Interviewer: A lone tyrosine sits among the strands that form this site on an FHA domain-containing protein from Corallincola. The binder is a nanobody, numbered sequentially rather than by an antibody scheme.

Target: MAIRAYSIGRSAHNDIVVNDASVSGRHAELVQAADGRLYLSDCQSTNGSFVDNNGQWQPLVQSFIEPQQTLRLGNITITAQQLLQQLNGSGPKRHPGTGEVYS

Starting binder: QVQLVESGGGLVQAGGSLRLSCAASGYTDEIASFGWFRQAPGKEREGVAAMFIEEEEPLYADSVKGRFTISRDKGKNTVYLQMDSLKPEDTATYYCAAQFLEGGKPSGRQWGQGTQVTVSS

Predicted structure:
Amino acid sequence: MAIRAYSIGRSAHNDIVVNDASVSGRHAELVQAADGRLYLSDCQSTNGSFVDNNGQWQPLVQSFIEPQQTLRLGNITITAQQLLQQLNGSGPKRHPGTGEVYS
Amino acid sequence: QVQLVESGGGLVQAGGSLRLSCAASGYTDEIASFGWFRQAPGKEREGVAAMFIEEEEPLYADSVKGRFTISRDKGKNTVYLQMDSLKPEDTATYYCAAQFLEGGKPSGRQWGQGTQVTVSS
């Protein structure tokens, strides 16, 4: 297994596009290690990144996370597993599930 | 603006060694993470080694584990990749990539321009 690094943000130039006004153009980075561990870092986002801890949002700066752990990027709630599923539309893609035309 | 410049690439026979260096211009002394990635023609870019500030042990791709060693010089803005027991399949352009701490938070990942490593059989 190789190491993979994915940029996350509103901009279509990210590897994972989260097309929402509350999400920064370049919001966060998700690294998948060769053993499957996931490392999420907030990249100076305007509205922050958070992890759900027993029903409360905790600010995330950088940390390993679990695939099913609930995250909040700006106002968007999503899991790391769901973020990785969006790579099926790799390349310059737009809002997941909104119907904006790809390529 | 931080810029990353790789050096140390070249042509080497199989079984040989190379040491890649990556220097950061405009650097502060706070690196949040750094890594080495490679891309061969017609293939996806892949990470081969990475290190995070909160993790004391480096991470390696399976294909290079035991042969490559990532490190940094704490006194300098320089990170390294020691590559031993090189194989022809290690032939690629190698990129240094890093996140820096800006106000205690990681930056977006900065990428170098790459250095070519060619391993002949």

How do they meet?

Designer: Every structure and outcome here is a computed prediction, not a measurement. The binder's framework meets the target's N-terminus, its CDR2 loop covers that tyrosine, Tyr39, and CDR3 reaches target Glu29 and Gln44. Each round alters the reference, the best design so far, and only an improvement replaces it.

Interviewer: Are Phe52Tyr and Leu59Ile tolerated without loss of affinity?

Designer: No, predicted affinity falls sharply, and no reliable pose emerges. In CDR2, Leu59 only grazes the target, while Phe52 rests on target Val31 and Tyr39. An added hydroxyl may suit that greasy patch poorly.

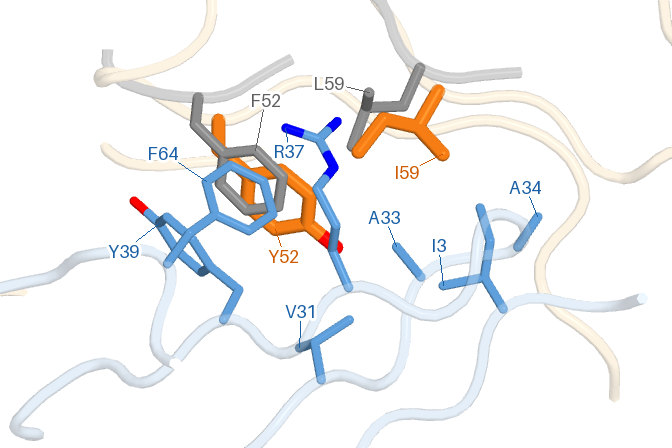
Phe52Tyr and Leu59Ile near target Val31, Tyr39 and Phe64, with old side chains gray, new ones orange and target residues blue. Throughout, dashed lines are the polar contacts of just the one model drawn; the description keeps to bonds found in a majority of the models.

Interviewer: Do Pro106Val and Arg109Leu, in CDR3, hurt binding?

Designer: Yes, badly, in the prediction. Leucine still touches target Glu29 but cannot form arginine's salt bridge. Valine loses proline's contact with target Ser41, and the loop's backbone hydrogen bonds to target Gln44 disappear.

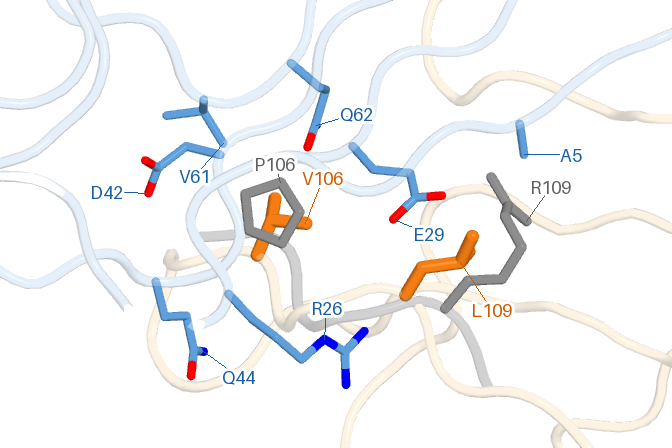
Pro106Val and Arg109Leu near target Glu29, Val61 and Gln62.

Interviewer: With Leu59Pro, Gln99Arg and Glu102Tyr, would binding get stronger?

Designer: No, it is predicted to weaken. In CDR3, position 99 trades a hydrogen bond to target Ser41 for a salt bridge with Glu29, perhaps competing with binder Arg109, which loses its packing there. Position 102 loses its backbone bond to target Gln44.

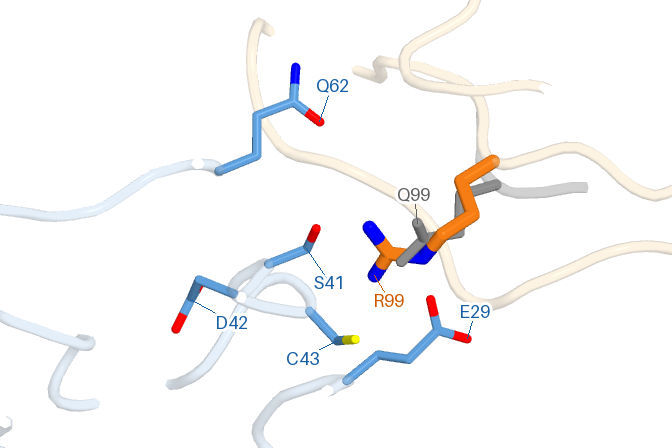
Gln99Arg near target Glu29 and Ser41.

Interviewer: Can the binder take Gly104Ser and Arg109Leu without losing affinity?

Designer: No, modelled affinity drops. Either residue at 104 only brushes target Val61, so the lost salt bridge to target Glu29 seems the likelier cause.

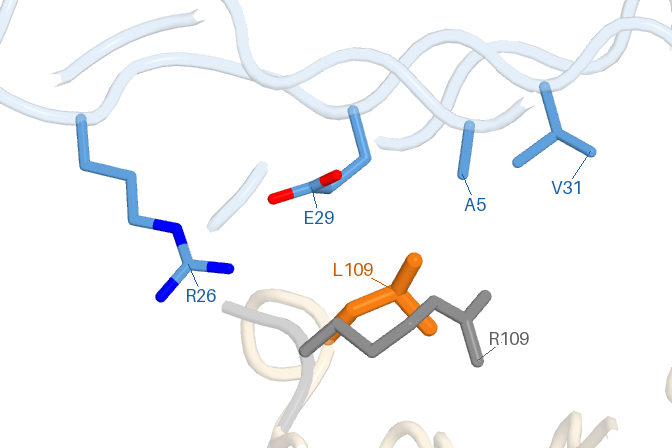
Arg109Leu near target Arg26 and Glu29.

Interviewer: Do Gly104Leu and Pro106Gly harm binding?

Designer: Yes, the prediction is far worse, with no dependable pose. Binder Pro106 lies against target Ser41, Val61 and Gln62, and glycine may both remove that packing and loosen the loop.

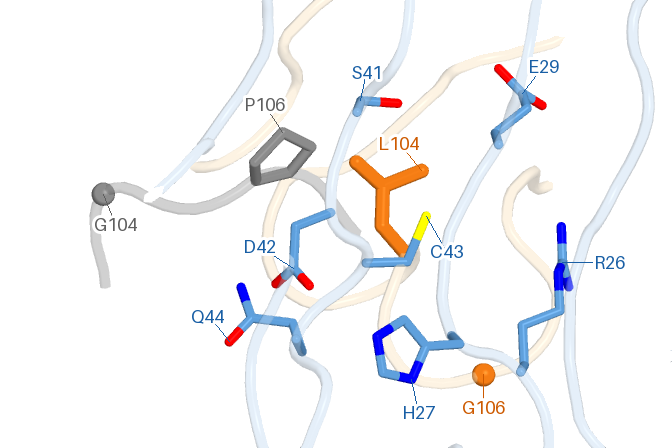
Gly104Leu and Pro106Gly laid onto the reference pose, near target Ser41 and Gln44.

Interviewer: Would Phe52Ser with Arg109His strengthen binding?

Designer: No, predicted binding is much weaker, and the binder's placement is uncertain. Serine probably cannot cover target Val31 and Tyr39 as phenylalanine does, and histidine, shorter and mostly neutral, is unlikely to keep the salt bridge to target Glu29.

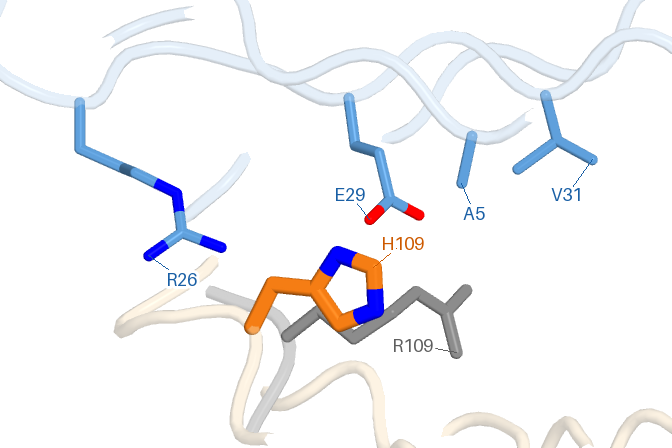
Arg109His laid onto the reference pose, near target Glu29.

Interviewer: Are Ala32Tyr, Phe52Leu and Glu102Asp tolerated?

Designer: No, computed affinity falls steeply. In CDR1, tyrosine hydrogen-bonds to target Gln62, which alanine hardly reaches. But the pose shifts, pulling binder Pro106 off target Ser41 and Gln62, and binder Glu55 off target Phe64.

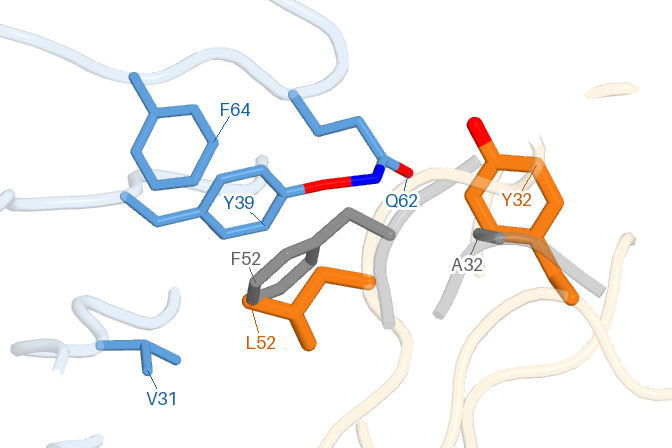
Ala32Tyr and Phe52Leu near target Tyr39 and Gln62.

Interviewer: Do Glu102Ser and Arg109Leu hurt?

Designer: Yes, predicted binding suffers greatly. Position 102 gives up its backbone bond to target Gln44, and position 109 its salt bridge to Glu29. A new bridge from framework Glu44 to target Arg4 apparently cannot compensate.

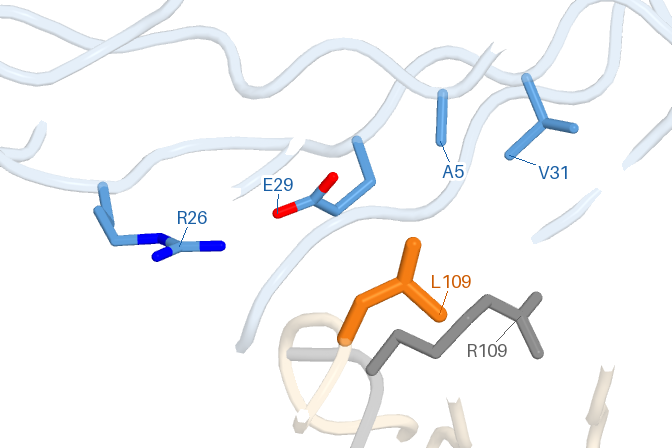
Arg109Leu beside target Glu29 and Val31.

Interviewer: If the binder carried Phe52Ala, Glu54Leu and Arg109Tyr, would it bind more tightly?

Designer: No, it is expected to bind far more weakly. There is no trustworthy pose to read, though losing both the ring against target Tyr39 and the charge facing target Glu29 is a plausible cause.

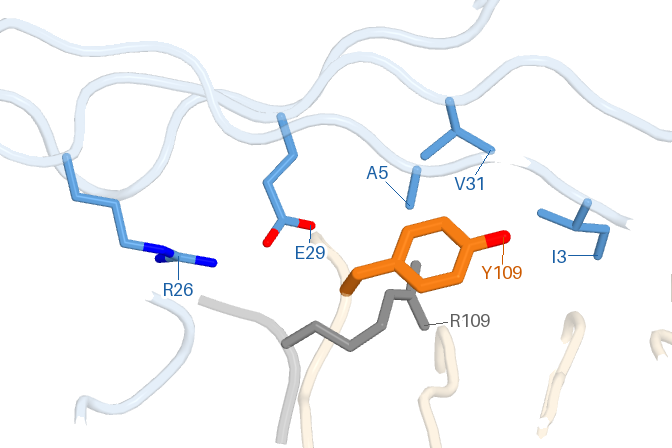
Arg109Tyr near target Arg26 and Glu29.

Interviewer: Is affinity preserved with Glu54Leu and Lys105Arg?

Designer: Yes, predicted affinity even improves, and both changes enter the reference. In CDR3, Arg105 keeps lysine's backbone bond to target Gln44 and packs against that residue, while its broad charged tip adds a salt bridge to target Asp42 and a hydrogen bond to the Ser45 backbone. In CDR2, Leu54 settles against target Gln62, which glutamate only skims. Either change could be responsible.

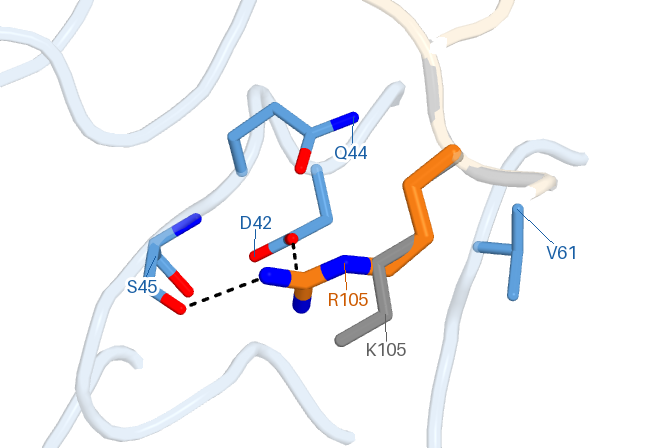
Lys105Arg near target Asp42, Gln44 and Ser45.

Interviewer: Do Pro106Val and Arg109Met weaken binding?

Designer: Yes, predicted binding falls below the new reference. Valine loses proline's contact with target Val61, methionine touches target Glu29 without pairing charges, and binder Glu102 loses its backbone bond to target Gln44.

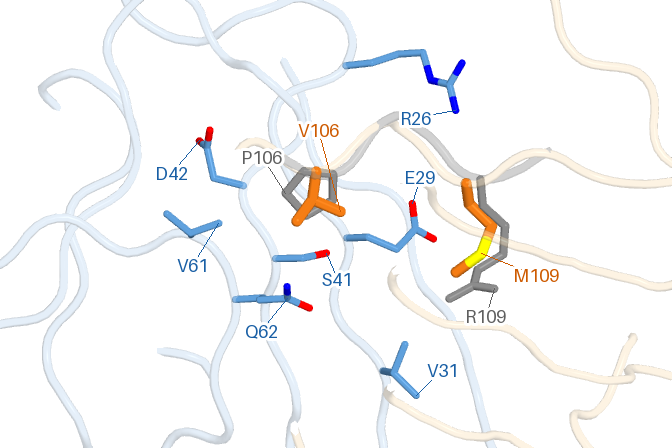
Pro106Val and Arg109Met near target Glu29, Ser41 and Gln62.

Interviewer: Would Ala32Ser, Phe52Leu and Glu55Val make binding stronger?

Designer: No, modelled binding weakens greatly. Serine gains a hydrogen bond to target Gln62, but position 52 lets go of target Val31 and position 55 of target Tyr39. Thinner coverage by CDR2 may be the cost.

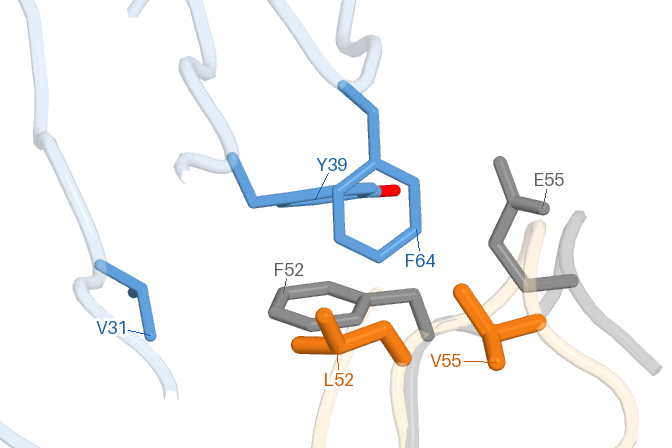
Phe52Leu and Glu55Val near target Val31, Tyr39 and Phe64.

Interviewer: Are Pro106Val and Gly108Pro tolerated together?

Designer: Yes, and predicted affinity rises, so both are carried forward. Unlike proline, valine has a backbone NH, and position 106 now forms a backbone-to-backbone hydrogen bond with target Gln44. Binder Pro108 leans on target Arg26, which glycine scarcely meets. Valine lacks that bond in the earlier rounds, so the new proline may shape the loop to allow it.

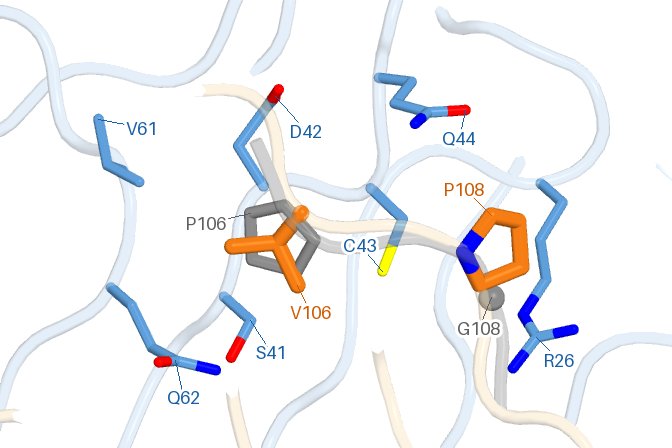
Pro106Val and Gly108Pro near target Arg26, Gln44 and Gln62.

Interviewer: Do Ala32Val, Val106Leu and Arg109Leu damage binding?

Designer: Yes, severely, and the prediction finds no convincing pose. A larger residue at 106 might disturb the backbone bond to target Gln44, and the charge facing target Glu29 is gone, but the effects cannot be separated.

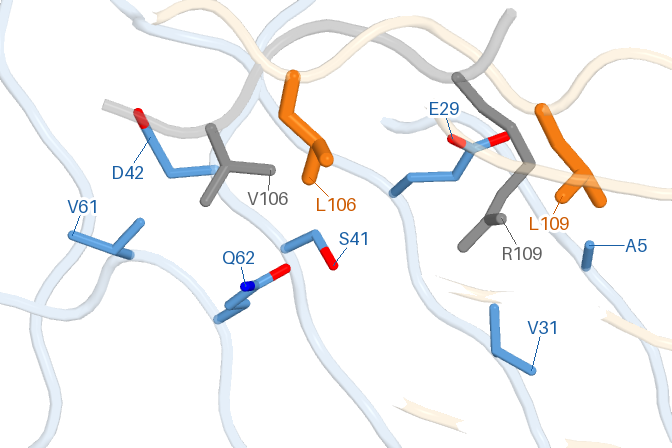
Val106Leu and Arg109Leu near target Glu29 and Gln62.

Interviewer: Would binding tighten with Phe52Val, Glu55Gln and Arg105Gln?

Designer: No, it is predicted to become far weaker. Valine still reaches target Tyr39, but position 55 loses its hydrogen bond and packing there. Glutamine at 105 stays against target Gln44 without arginine's links to Asp42 and Ser45.

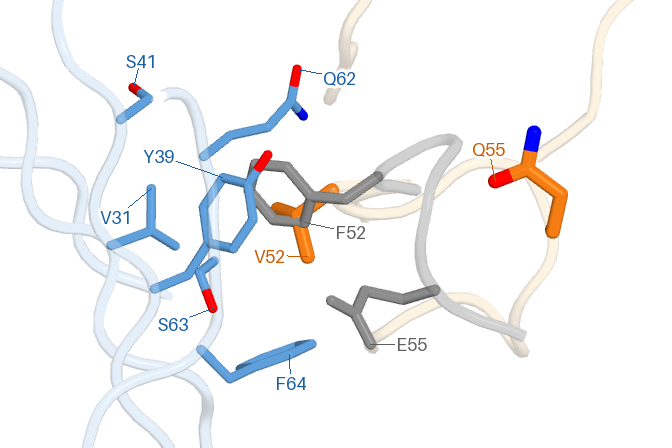
Phe52Val and Glu55Gln near target Tyr39 and Phe64.

Interviewer: Does affinity survive Ser33Leu, Phe52Leu and Arg109Met?

Designer: Yes, computed affinity improves, and all three join the reference. In CDR1, Ser33 only grazes target Gln62, whereas leucine presses on target Tyr39. Binder Leu52 keeps target Tyr39 and exchanges Val31 and Gln62 for Phe64. Methionine retains packing on target Glu29 without the salt bridge, while binder Glu57 gains one to target Arg37. Since Phe52Leu and Arg109Met also appear in losing rounds, their value probably depends on their neighbours.

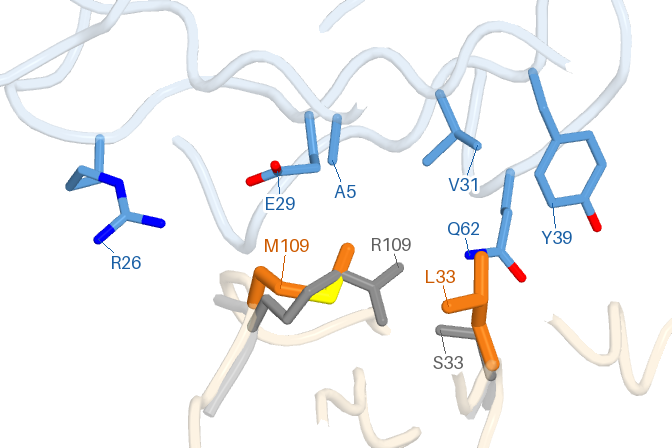
Ser33Leu and Arg109Met near target Glu29 and Tyr39.

Interviewer: Do Leu33Phe and Arg105Val hurt binding?

Designer: Yes, the predicted loss is large. Position 33 moves from target Tyr39 to Val31, and valine cannot make arginine's hydrogen bonds to the target backbone at Gln44 and Ser45. Binder Glu55 also parts from target Tyr39, and binder Glu57 from target Arg37.

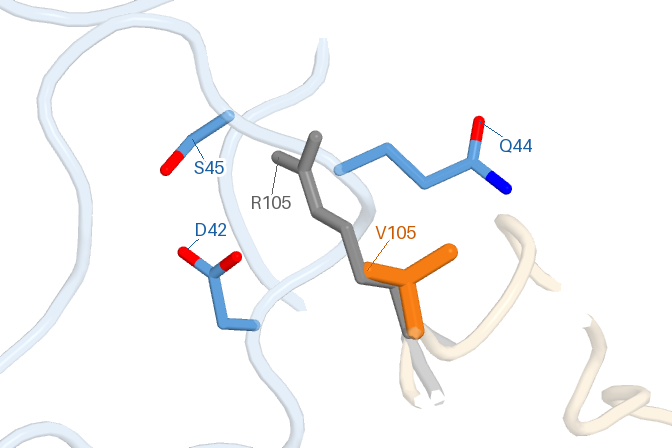
Arg105Val near target Asp42, Gln44 and Ser45.

Interviewer: If the binder carried Leu33Ser, Gln99Phe and Ser107Thr, would binding strengthen?

Designer: No, it is expected to weaken drastically, and the pose is unresolved. Serine presumably gives up leucine's packing on target Tyr39, and phenylalanine cannot reproduce glutamine's hydrogen bonds to target Ser41 and Gln62. Binder Ser107 has little contact to lose.

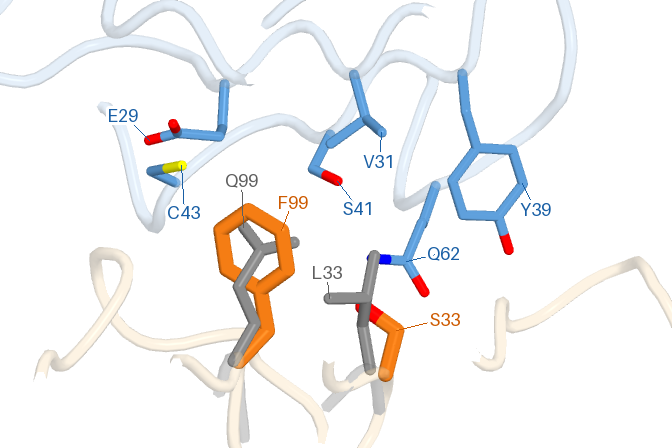
Leu33Ser and Gln99Phe laid onto the reference pose, near target Tyr39, Ser41 and Gln62.

Interviewer: Are Gln99Trp and Leu101Tyr tolerated without loss of affinity?

Designer: No, predicted affinity drops a long way. Tyrosine hydrogen-bonds to target Gln62, where leucine has no lasting contact. Tryptophan bonds to target Glu29 but forfeits glutamine's bonds to Ser41 and Gln62, and binder Met109 leaves target Glu29, which suggests crowding.

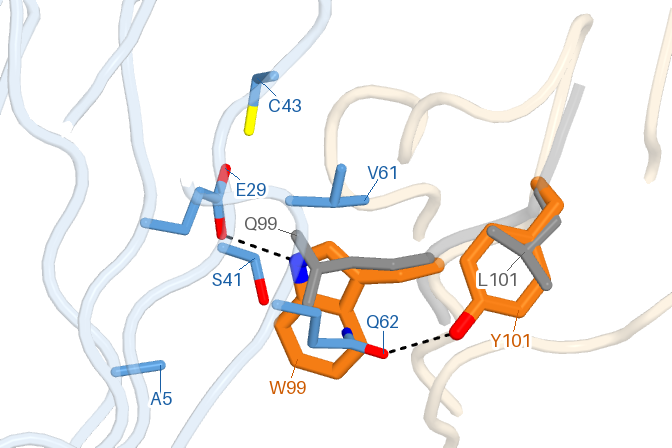
Gln99Trp and Leu101Tyr near target Glu29, Ser41 and Gln62.

Interviewer: Which design comes out best overall?

Designer: The one carrying Ser33Leu, Phe52Leu, Glu54Leu, Lys105Arg, Pro106Val, Gly108Pro and Arg109Met. It is predicted to bind far better than the start, with a confidently modelled interface.

Its sequence: QVQLVESGGGLVQAGGSLRLSCAASGYTDEIALFGWFRQAPGKEREGVAAMLILEEEPLYADSVKGRFTISRDKGKNTVYLQMDSLKPEDTATYYCAAQFLEGGRVSPMQWGQGTQVTVSS

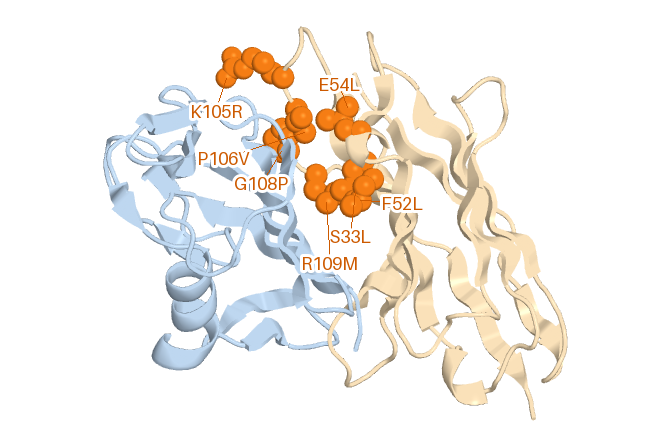
The final complex, with the target pale blue, the binder pale orange and side chains that differ from the start as orange spheres.

Interviewer: So what does this target want from a binder?

Designer: The predictions favor hydrophobic cover around target Tyr39, Phe64 and Gln62, supplied by leucines at binder positions 33, 52 and 54. Beside them, binder Glu55 hydrogen-bonds to target Tyr39 and binder Glu57 pairs with target Arg37, while the framework holds the target's N-terminus.

In CDR3, they favor glutamine at 99 to link target Ser41 and Gln62, arginine at 105 to reach the target backbone at Gln44 and Ser45, and valine at 106 together with proline at 108. Position 109 suits a long side chain against target Glu29: arginine or, alongside the leucines at 33 and 52, methionine.

They disfavor designs with very small residues at 52, arginine or aromatics at 99, shorter neutral residues at 105, or leucine at 109. Every change comes with others, so these preferences describe combinations, and a new contact often fails to pay when established ones are lost around it.